Designing a nanobody against a SiaC family protein

A protein surface that mixes hydrocarbon with charge poses two chemical problems at once. A binder must cover the nonpolar side chains closely enough to exclude water, yet supply a partner for each polar group it buries. Our example is a mostly helical site on a SiaC family regulatory phosphoprotein domain-containing protein from Bacteroidota, and the binder is a nanobody of 120 residues. Every structure and binding verdict here comes from computation rather than experiment.

Target sequence: MSKFLLLESKNSPRICFDPNNNDFEISGRSFPENAERFYEGALDWINNYTAESDSKIEVNFMLQYVSSSSVICVLQILKAFEDLKGRGGDVSIHWKHQSDDEDILATGEDLASLTNLDFEYSTF

Starting nanobody: QVQLVESGGGLVQPGGSLRLSCAASGFLLSKYAISWVRQAPGEGFEWVSSILTNGDKADGDSAKGRFTTSRDDAKNTLYLQMSNLQPEDTGVYYCATKRRDRGRELGKSWGQGTQVTVSS

Structure prediction before any mutation:
């Protein structure tokens, strides 16, 4: 399946879903004017993805800022990866946050509590 | 002792409304993100909606425009206001959370569920 790539802009994160290089990342600042429209392509990609049986996917989130509307879309992205895990994929989340950003860390904890995905945390 | 108890289900006609409750005991509901999920007969669990610790709400596709999740911190109770119910909304409704503190999972909690049946 072809990779999904959106380049980072002033108000939108970089999104890369590249199974051939095992590169799954959402990074930057997320406050697009219409978050649902911005994340729609990423959601559609995940929903159409079929994981290889022994593949292991680690999805890296490296967000410096995330608006409330974006958090809602990120939860929908995480639910899509949870469904992929239910279809036989091995999916985990690596939630990165700046060391002094307690809000991003708390957001990660909320999202982890709402999913059956394994979360690892680190700072950047 | 941690417990979640759902109530408020029942039989309604298509287009009708119900308000579900999820009473929590043994922990403060406001400290943890929590979801409504449902299970139709013979099917898996479907995410309905969630409320985050800061009060922000996220809806699944089935809930958009029809269901409203809210939390009453004084009563330690989560609510799901459902409107314009259709037969495909029939199922057992649960509230669920995976309580966490600073990266550590404290426990998973599910209620026993409340039955919602939409039929003429």
């Amino acid at each position: 399946m072809s990779k999904f790539l959106l380049l980072e802009s002033k108000n939108s994160p970089r999104i890369c879903f590249d199974p051939n290089n095992n590169d799954f990342e959402i990074s930057g600042r997320s406050f697009p004017e219409n978050a649902e429209r911005f994340y729609e392509g990423a959601l559609d990609w995940i929903n159409n993805y079929t994981a290889e049986s022994d593949s292991k996917i680690e999805v890296n989130f490296m967000l410096q800022y995330v608006s409330s509307s974006s958090v809602i879309c990120v939860l929908q992205i995480l639910k899509a990866f949870e469904d992929l895990k239910g279809r036989g994929g091995d999916v985990s989340i690596h939630w990165k946050h700046q060391s002094d950003d307690e809000d991003i860390l708390a957001t990660g904890e909320d999202l982890a509590s709402l999913t059956n995905l394994d979360f690892e945390y680190s700072t950047f | 002792q941690v417990q979640l108890v759902e109530s408020g289900g029942g039989l309604v006609q298509p287009g009708g409304s119900l308000r579900l409750s999820c009473a929590a005991s043994g922990f403060l509901l406001s400290k943890y993100a929590i979801s409504w999920v449902r299970q139709a007969p013979g099917e898996g669990f479907e995410w309905v909606s969630s409320i985050l610790t800061n009060g922000d709400k996220a809806d699944g596709d089935s809930a958009k425009g029809r269901f409203t999740t809210s939390r009453d911190d004084a009563k330690n109770t989560l609510y799901l206001q459902m409107s314009n119910l259709q037969p495909e909304d029939t199922g057992v409704y649960y509230c669920a959370t995976k309580r966490r503190d600073r990266g550590r999972e404290l426990g998973k909690s599910w209620g026993q569920g409340t039955q919602v049946t939409v039929s003429s």

Residues are numbered sequentially along each chain, without an antibody numbering scheme. In the starting model, the nanobody's CDR1 and CDR2 loops lie against target Asp110 and Leu114, and CDR2 also reaches target Ser68 and Ile72. CDR3 makes largely polar contacts with the target stretch from Glu109 to Thr115. From the framework, Trp47 rests on target Leu75, Gln76 and Lys79, while Lys64 forms a salt bridge with target Glu36. Each trial makes one substitution in the template, meaning the best design so far.

Trial 1. The Ser35Asp variant is compared with the template, and its predicted binding is judged far worse. Ser35, in CDR1, only grazes target Leu114. The aspartate hydrogen-bonds to target Tyr65 and Ser68 and lies against Ser67, but it does so with the whole nanobody in a different pose. A plausible inference is that the original arrangement cannot accommodate this larger, charged group. New hydrogen bonds need not mean a better interface, and Ser35 stays.

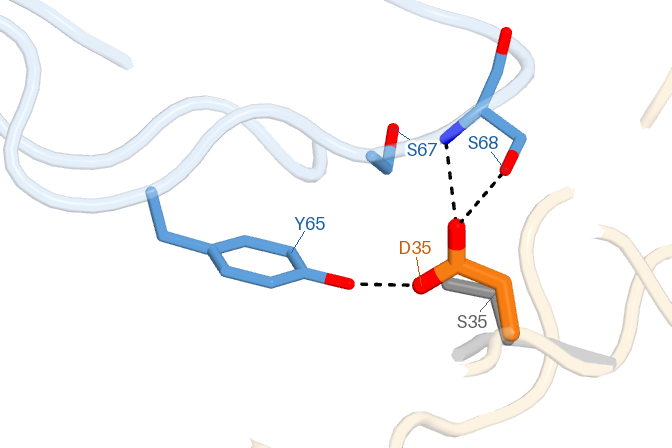
Ser35Asp near target Tyr65, Ser67 and Ser68, with the old binder laid onto the new pose; in the close-ups the old side chain is gray, the new one orange and target residues blue. Dashes in these pictures mark polar contacts in a single prediction; the text counts only contacts that most of the models share.

Trial 2. The predicted effect of Ala33Ile on target engagement is a reduction. Both side chains at this CDR1 position touch target Asp110 and Leu114, so the added carbons find no new partner. Elsewhere, binder Ala58 leaves target Ile72, and binder Lys98 loses hydrogen bonds to the backbone of target Ala112 and Ser113. The branched side chain probably acts as a wedge where a methyl group already fits. The template keeps its alanine.

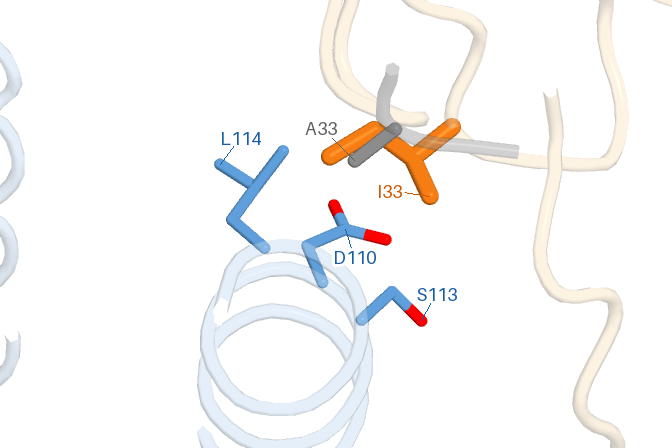
Ala33Ile beside target Asp110, Ser113 and Leu114.

Trial 3. The binder with Thr53Ala is predicted to underperform the template. Thr53, in CDR2, sits against target Asp110 and hydrogen-bonds to it through both backbone and side chain. Alanine retains only the backbone bond, and the backbone link between binder Lys98 and target Ser113 also disappears. A carboxylate at an interface needs donors to replace the water it gives up, which likely explains the value of the hydroxyl. Thr53 is retained.

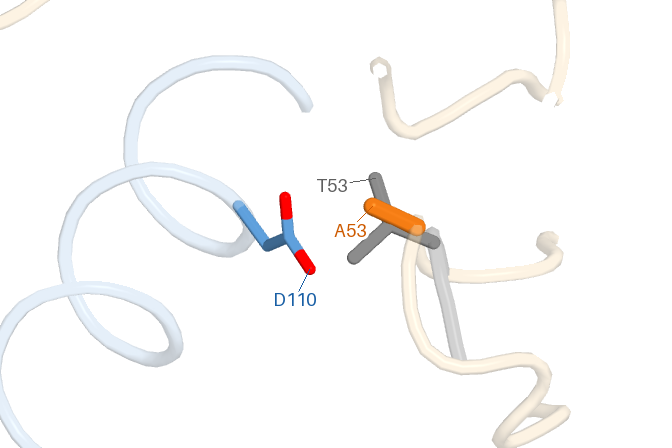
Thr53Ala next to target Asp110.

Trial 4. When Ser35Phe is introduced into the template, modelled binding is greatly weakened. The ring makes fuller contact with target Leu114 than serine does, but binder Ala58 comes off target Ile72 and binder Lys98 loses its backbone bond with target Ser113. Although phenylalanine and leucine are chemically compatible, there seems to be too little room here to join them without disturbing other contacts. The substitution is dropped.

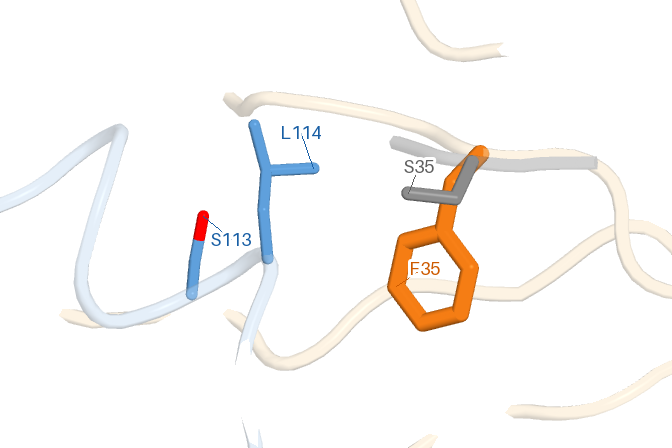
Ser35Phe with target Ser113 and Leu114.

Trial 5. Under Leu52Phe, predicted binding is better. Leucine at this CDR2 position touches target Asp110 and Leu114. Phenylalanine keeps both and adds Val71, Leu75 and Leu111, so that one ring spans nonpolar side chains from two helical segments. In CDR3, the backbone of Lys98 gains a hydrogen bond to target Ser113, while Arg100 loses contact with that serine. The gain probably comes from filling a hydrophobic hollow that leucine only partly occupies. Phe52 enters the template.

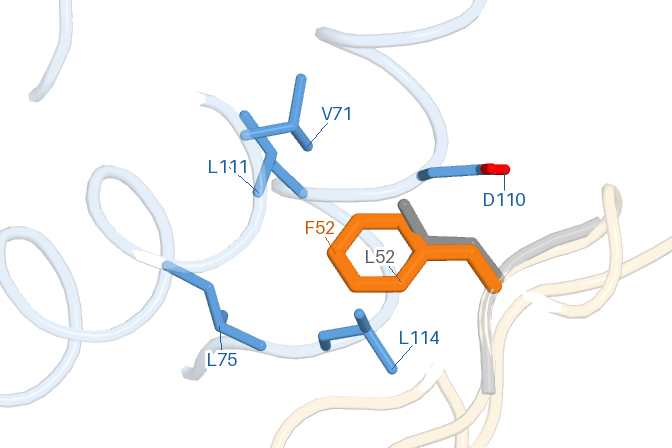
Leu52Phe among target Val71, Leu75, Asp110, Leu111 and Leu114.

Trial 6. Bearing Ile51Val, the binder is expected to hold the target with about the same strength. Either residue at this CDR2 position has only marginal contact with target Leu114. Neighbors in an extended chain often point in opposite directions, so a residue next to an important contact can itself contribute little. The template keeps Ile51.

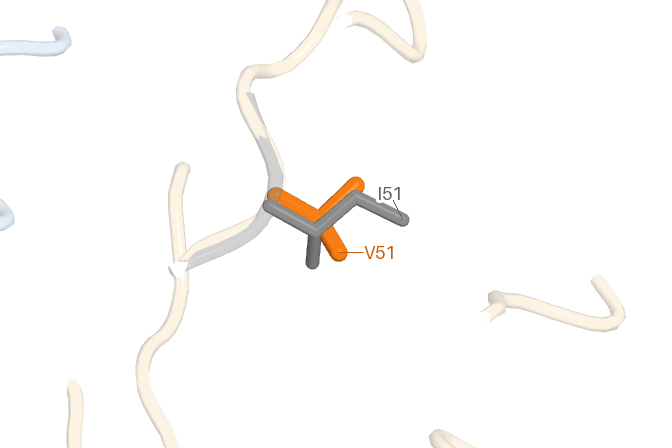
Ile51Val, with no target residue close enough to be drawn.

Trial 7. Set against the template, the Ala33Phe variant is judged far worse in predicted binding. Alanine fits against target Asp110 and Leu114, whereas phenylalanine yields no reliable arrangement of the complex, so its contacts cannot be described. Together with the isoleucine result, this suggests a tight space in which the penalty grows with side-chain size. Ala33 remains.

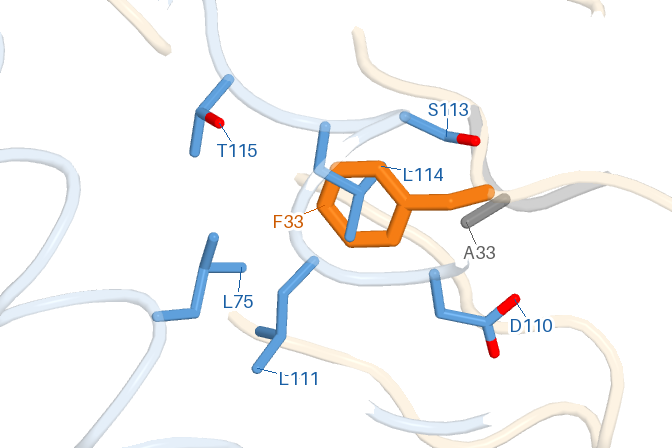
Ala33Phe laid onto the earlier design's pose, with target Leu75, Asp110, Leu111, Ser113, Leu114 and Thr115.

Trial 8. The computed effect of Asp56Ile on target engagement is an improvement. The CDR2 aspartate hydrogen-bonds to target Ser68. Isoleucine gives up that bond and lies against both Ser68 and Ile72. We can infer that covering the target's isoleucine is worth more than a hydrogen bond that water could equally supply, and removing a charge from beside nonpolar surface may also help. Ile56 joins Phe52 in the template.

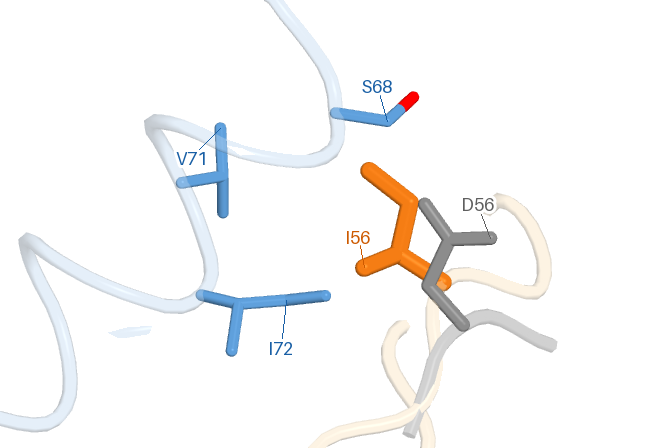
Asp56Ile beside target Ser68, Val71 and Ile72.

Trial 9. The binder with Lys98Arg roughly matches the template in predicted binding. The CDR3 lysine donates hydrogen bonds to the backbone of target Ala112 and Thr115 and rests on Ser113. Arginine reaches the backbone of Thr115 and Leu117 instead, and hydrogen-bonds to Ser113 through its own main chain. The backbone of binder Arg102 also picks up target Glu109. Carbonyl oxygens left free at the end of a helix attract positive donors, and either residue appears to serve. Lys98 is kept.

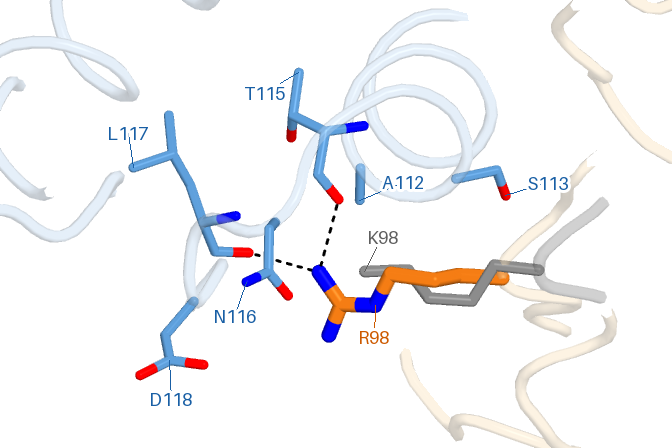
Lys98Arg along target Ala112, Ser113, Thr115, Asn116, Leu117 and Asp118.

Trial 10. When Gly103His is introduced, predicted binding is left essentially unchanged. Glycine in this part of CDR3 hydrogen-bonds to target Glu109 through its backbone. Histidine preserves that bond, adds another from its side chain and touches target Tyr121. The extra contacts bring no evident benefit, perhaps because ordering and desolvating the side chain costs as much as they return. The template retains glycine.

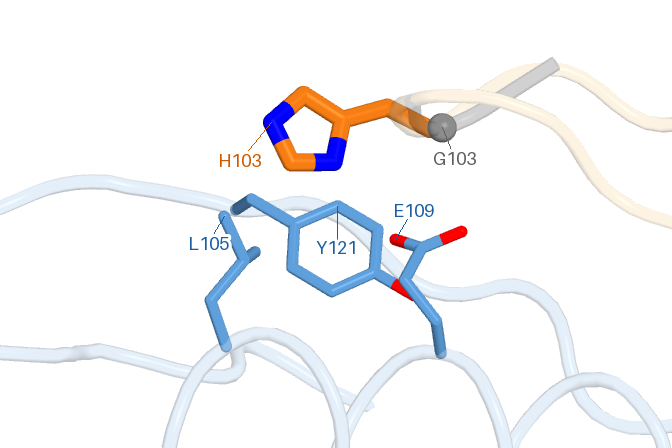
Gly103His near target Leu105, Glu109 and Tyr121.

Trial 11. Under Ala58Met, modelled binding is worse. Alanine at this CDR2 position touches only target Ile72, while methionine also reaches Val71 and Leu75, and the backbone of binder Arg102 gains a bond to target Glu109. However, three existing contacts vanish: binder Ala33 with target Leu114, Phe52 with Leu75, and Ile56 with Ile72. Methionine seems to compete for surface that its neighbors already cover. Ala58 stays.

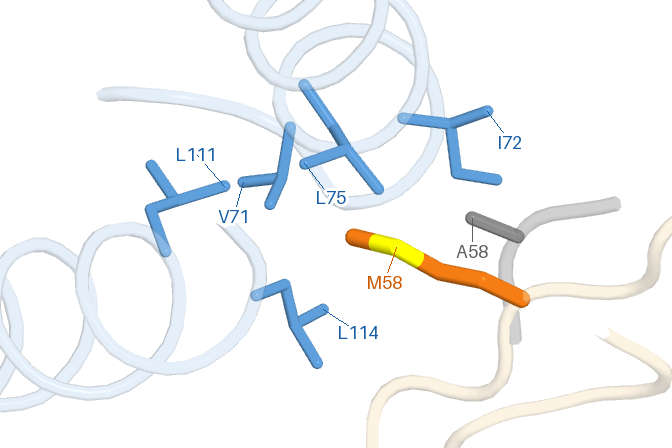
Ala58Met with target Val71, Ile72, Leu75, Leu111 and Leu114.

Trial 12. Bearing Tyr32Asn, the binder is predicted to bind the target more strongly. The CDR1 tyrosine has no persistent contact with the target, and asparagine merely brushes target Ser113, which explains little. The visible gain lies in CDR3, where Arg100 now hydrogen-bonds to target Tyr121. Removing the ring may let that loop settle differently, although the contacts do not establish this. Asn32 is carried forward with Phe52 and Ile56.

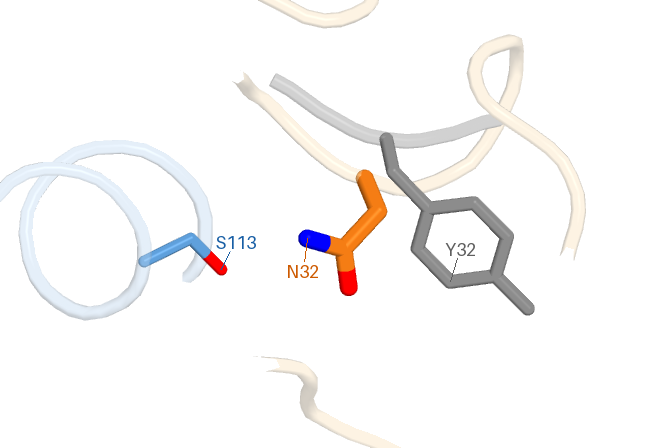
Tyr32Asn near target Ser113.

Trial 13. The Lys108Pro variant is judged about equivalent to the template in predicted binding. The CDR3 lysine just reaches target Asn116, and proline has no lasting contact. Binder Arg100 leaves target Ser113, and binder Gly103 loses its bond to target Glu109. At the same time, binder Glu105 no longer sits close to the similarly charged target Asp118, so relief of repulsion may offset those losses. Lys108 remains.

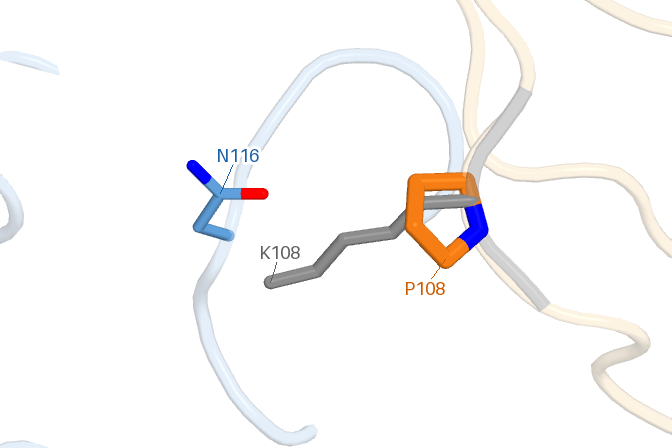
Lys108Pro near target Asn116.

Trial 14. With Arg102Lys, computed target engagement is comparable to that of the template. Both residues make only glancing contact with target Glu109 from CDR3. The substitution preserves the positive charge, and with no close pairing to disrupt, the shape of the charged group probably matters little. The template keeps arginine.

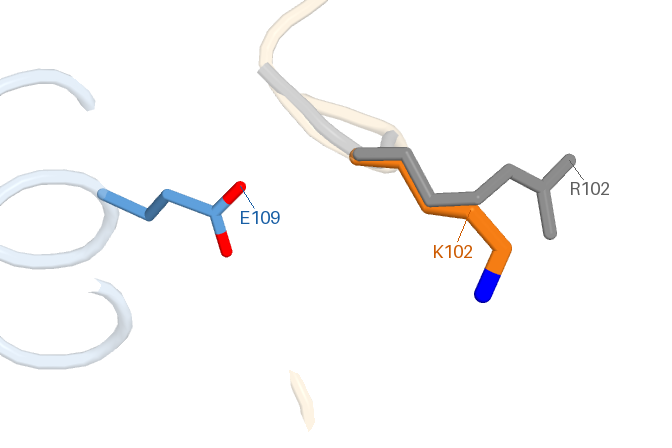
Arg102Lys near target Glu109.

Trial 15. The binder with Ser35Val is predicted to fall far short of the template. Valine, like serine, hardly reaches target Leu114, and the only other change is an added contact between binder Trp47 and target Gln76. These contacts do not explain so large a loss. Aspartate, phenylalanine and valine are all larger than serine and all lack its hydroxyl, so either feature could matter, possibly within the nanobody itself. Ser35 is retained.

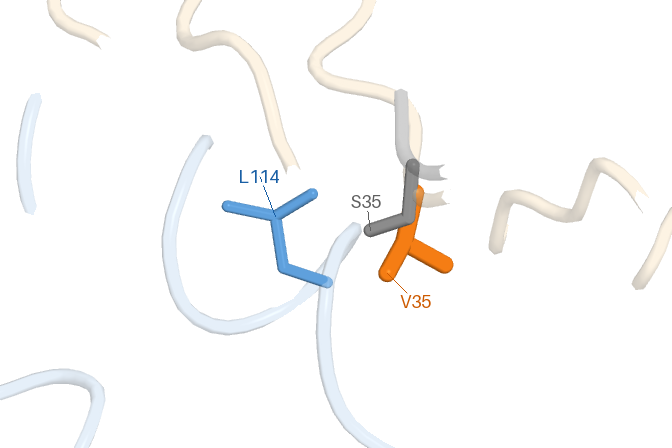
Ser35Val near target Leu114.

Trial 16. When Phe52Asp is introduced, predicted binding is greatly weakened. The ring lies against target Val71, Leu75, Asp110, Leu111 and Leu114, but with aspartate no dependable model of the complex emerges. In the template's pose, a carboxylate here would leave the hydrophobic hollow unfilled and bring negative charge close to Asp110, both likely penalties. Phe52 stays.

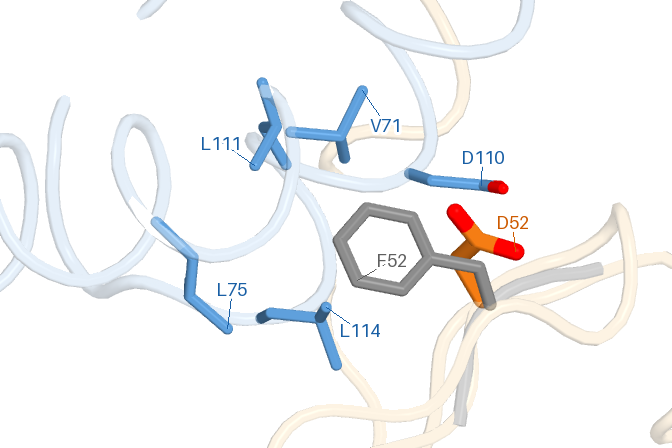
Phe52Asp laid onto the earlier design's pose, with target Val71, Leu75, Asp110, Leu111 and Leu114.

The best design overall is the template from trial 12, which carries Tyr32Asn, Leu52Phe and Asp56Ile. Its interface is modelled with confidence, and its predicted binding is far better than that of the starting nanobody.

Final sequence: QVQLVESGGGLVQPGGSLRLSCAASGFLLSKNAISWVRQAPGEGFEWVSSIFTNGIKADGDSAKGRFTTSRDDAKNTLYLQMSNLQPEDTGVYYCATKRRDRGRELGKSWGQGTQVTVSS

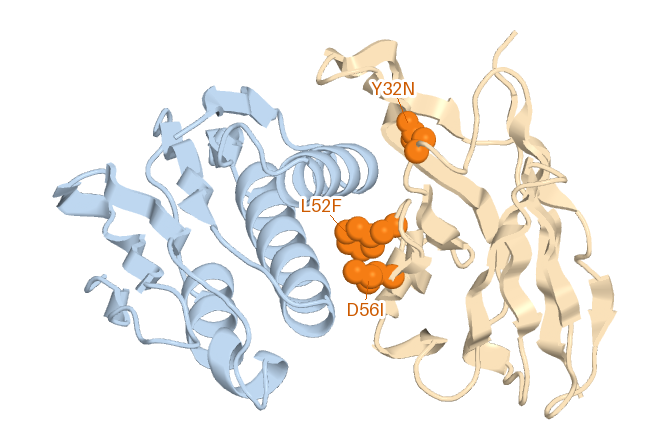
The whole final complex, with the target pale blue, the binder pale orange and the side chains that differ from the start as orange spheres.

For this target, the predictions favor a closely fitted nonpolar center. An aromatic ring at binder position 52 covers target Val71, Leu75, Leu111 and Leu114, and a branched hydrocarbon at 56 extends the coverage to Ile72. Binder Trp47, Ser50 and the Lys64 salt bridge also contribute contacts, though none is tested by substitution.

Around that center, the predictions favor well-placed hydrogen-bond donors: threonine at binder position 53 for target Asp110, and lysine or arginine at 98 for the target backbone around Thr115. Asparagine is preferred to tyrosine at 32, possibly by helping binder Arg100 reach target Tyr121. Binder positions 51, 102, 103 and 108 accept the substitutions tried, without gain. The changes to avoid are added bulk at Ala33 or Ala58, replacement of Ser35, loss of the Thr53 hydroxyl, and negative charge at 52. Larger side chains appear to pay only where there is unoccupied target surface and room to reach it.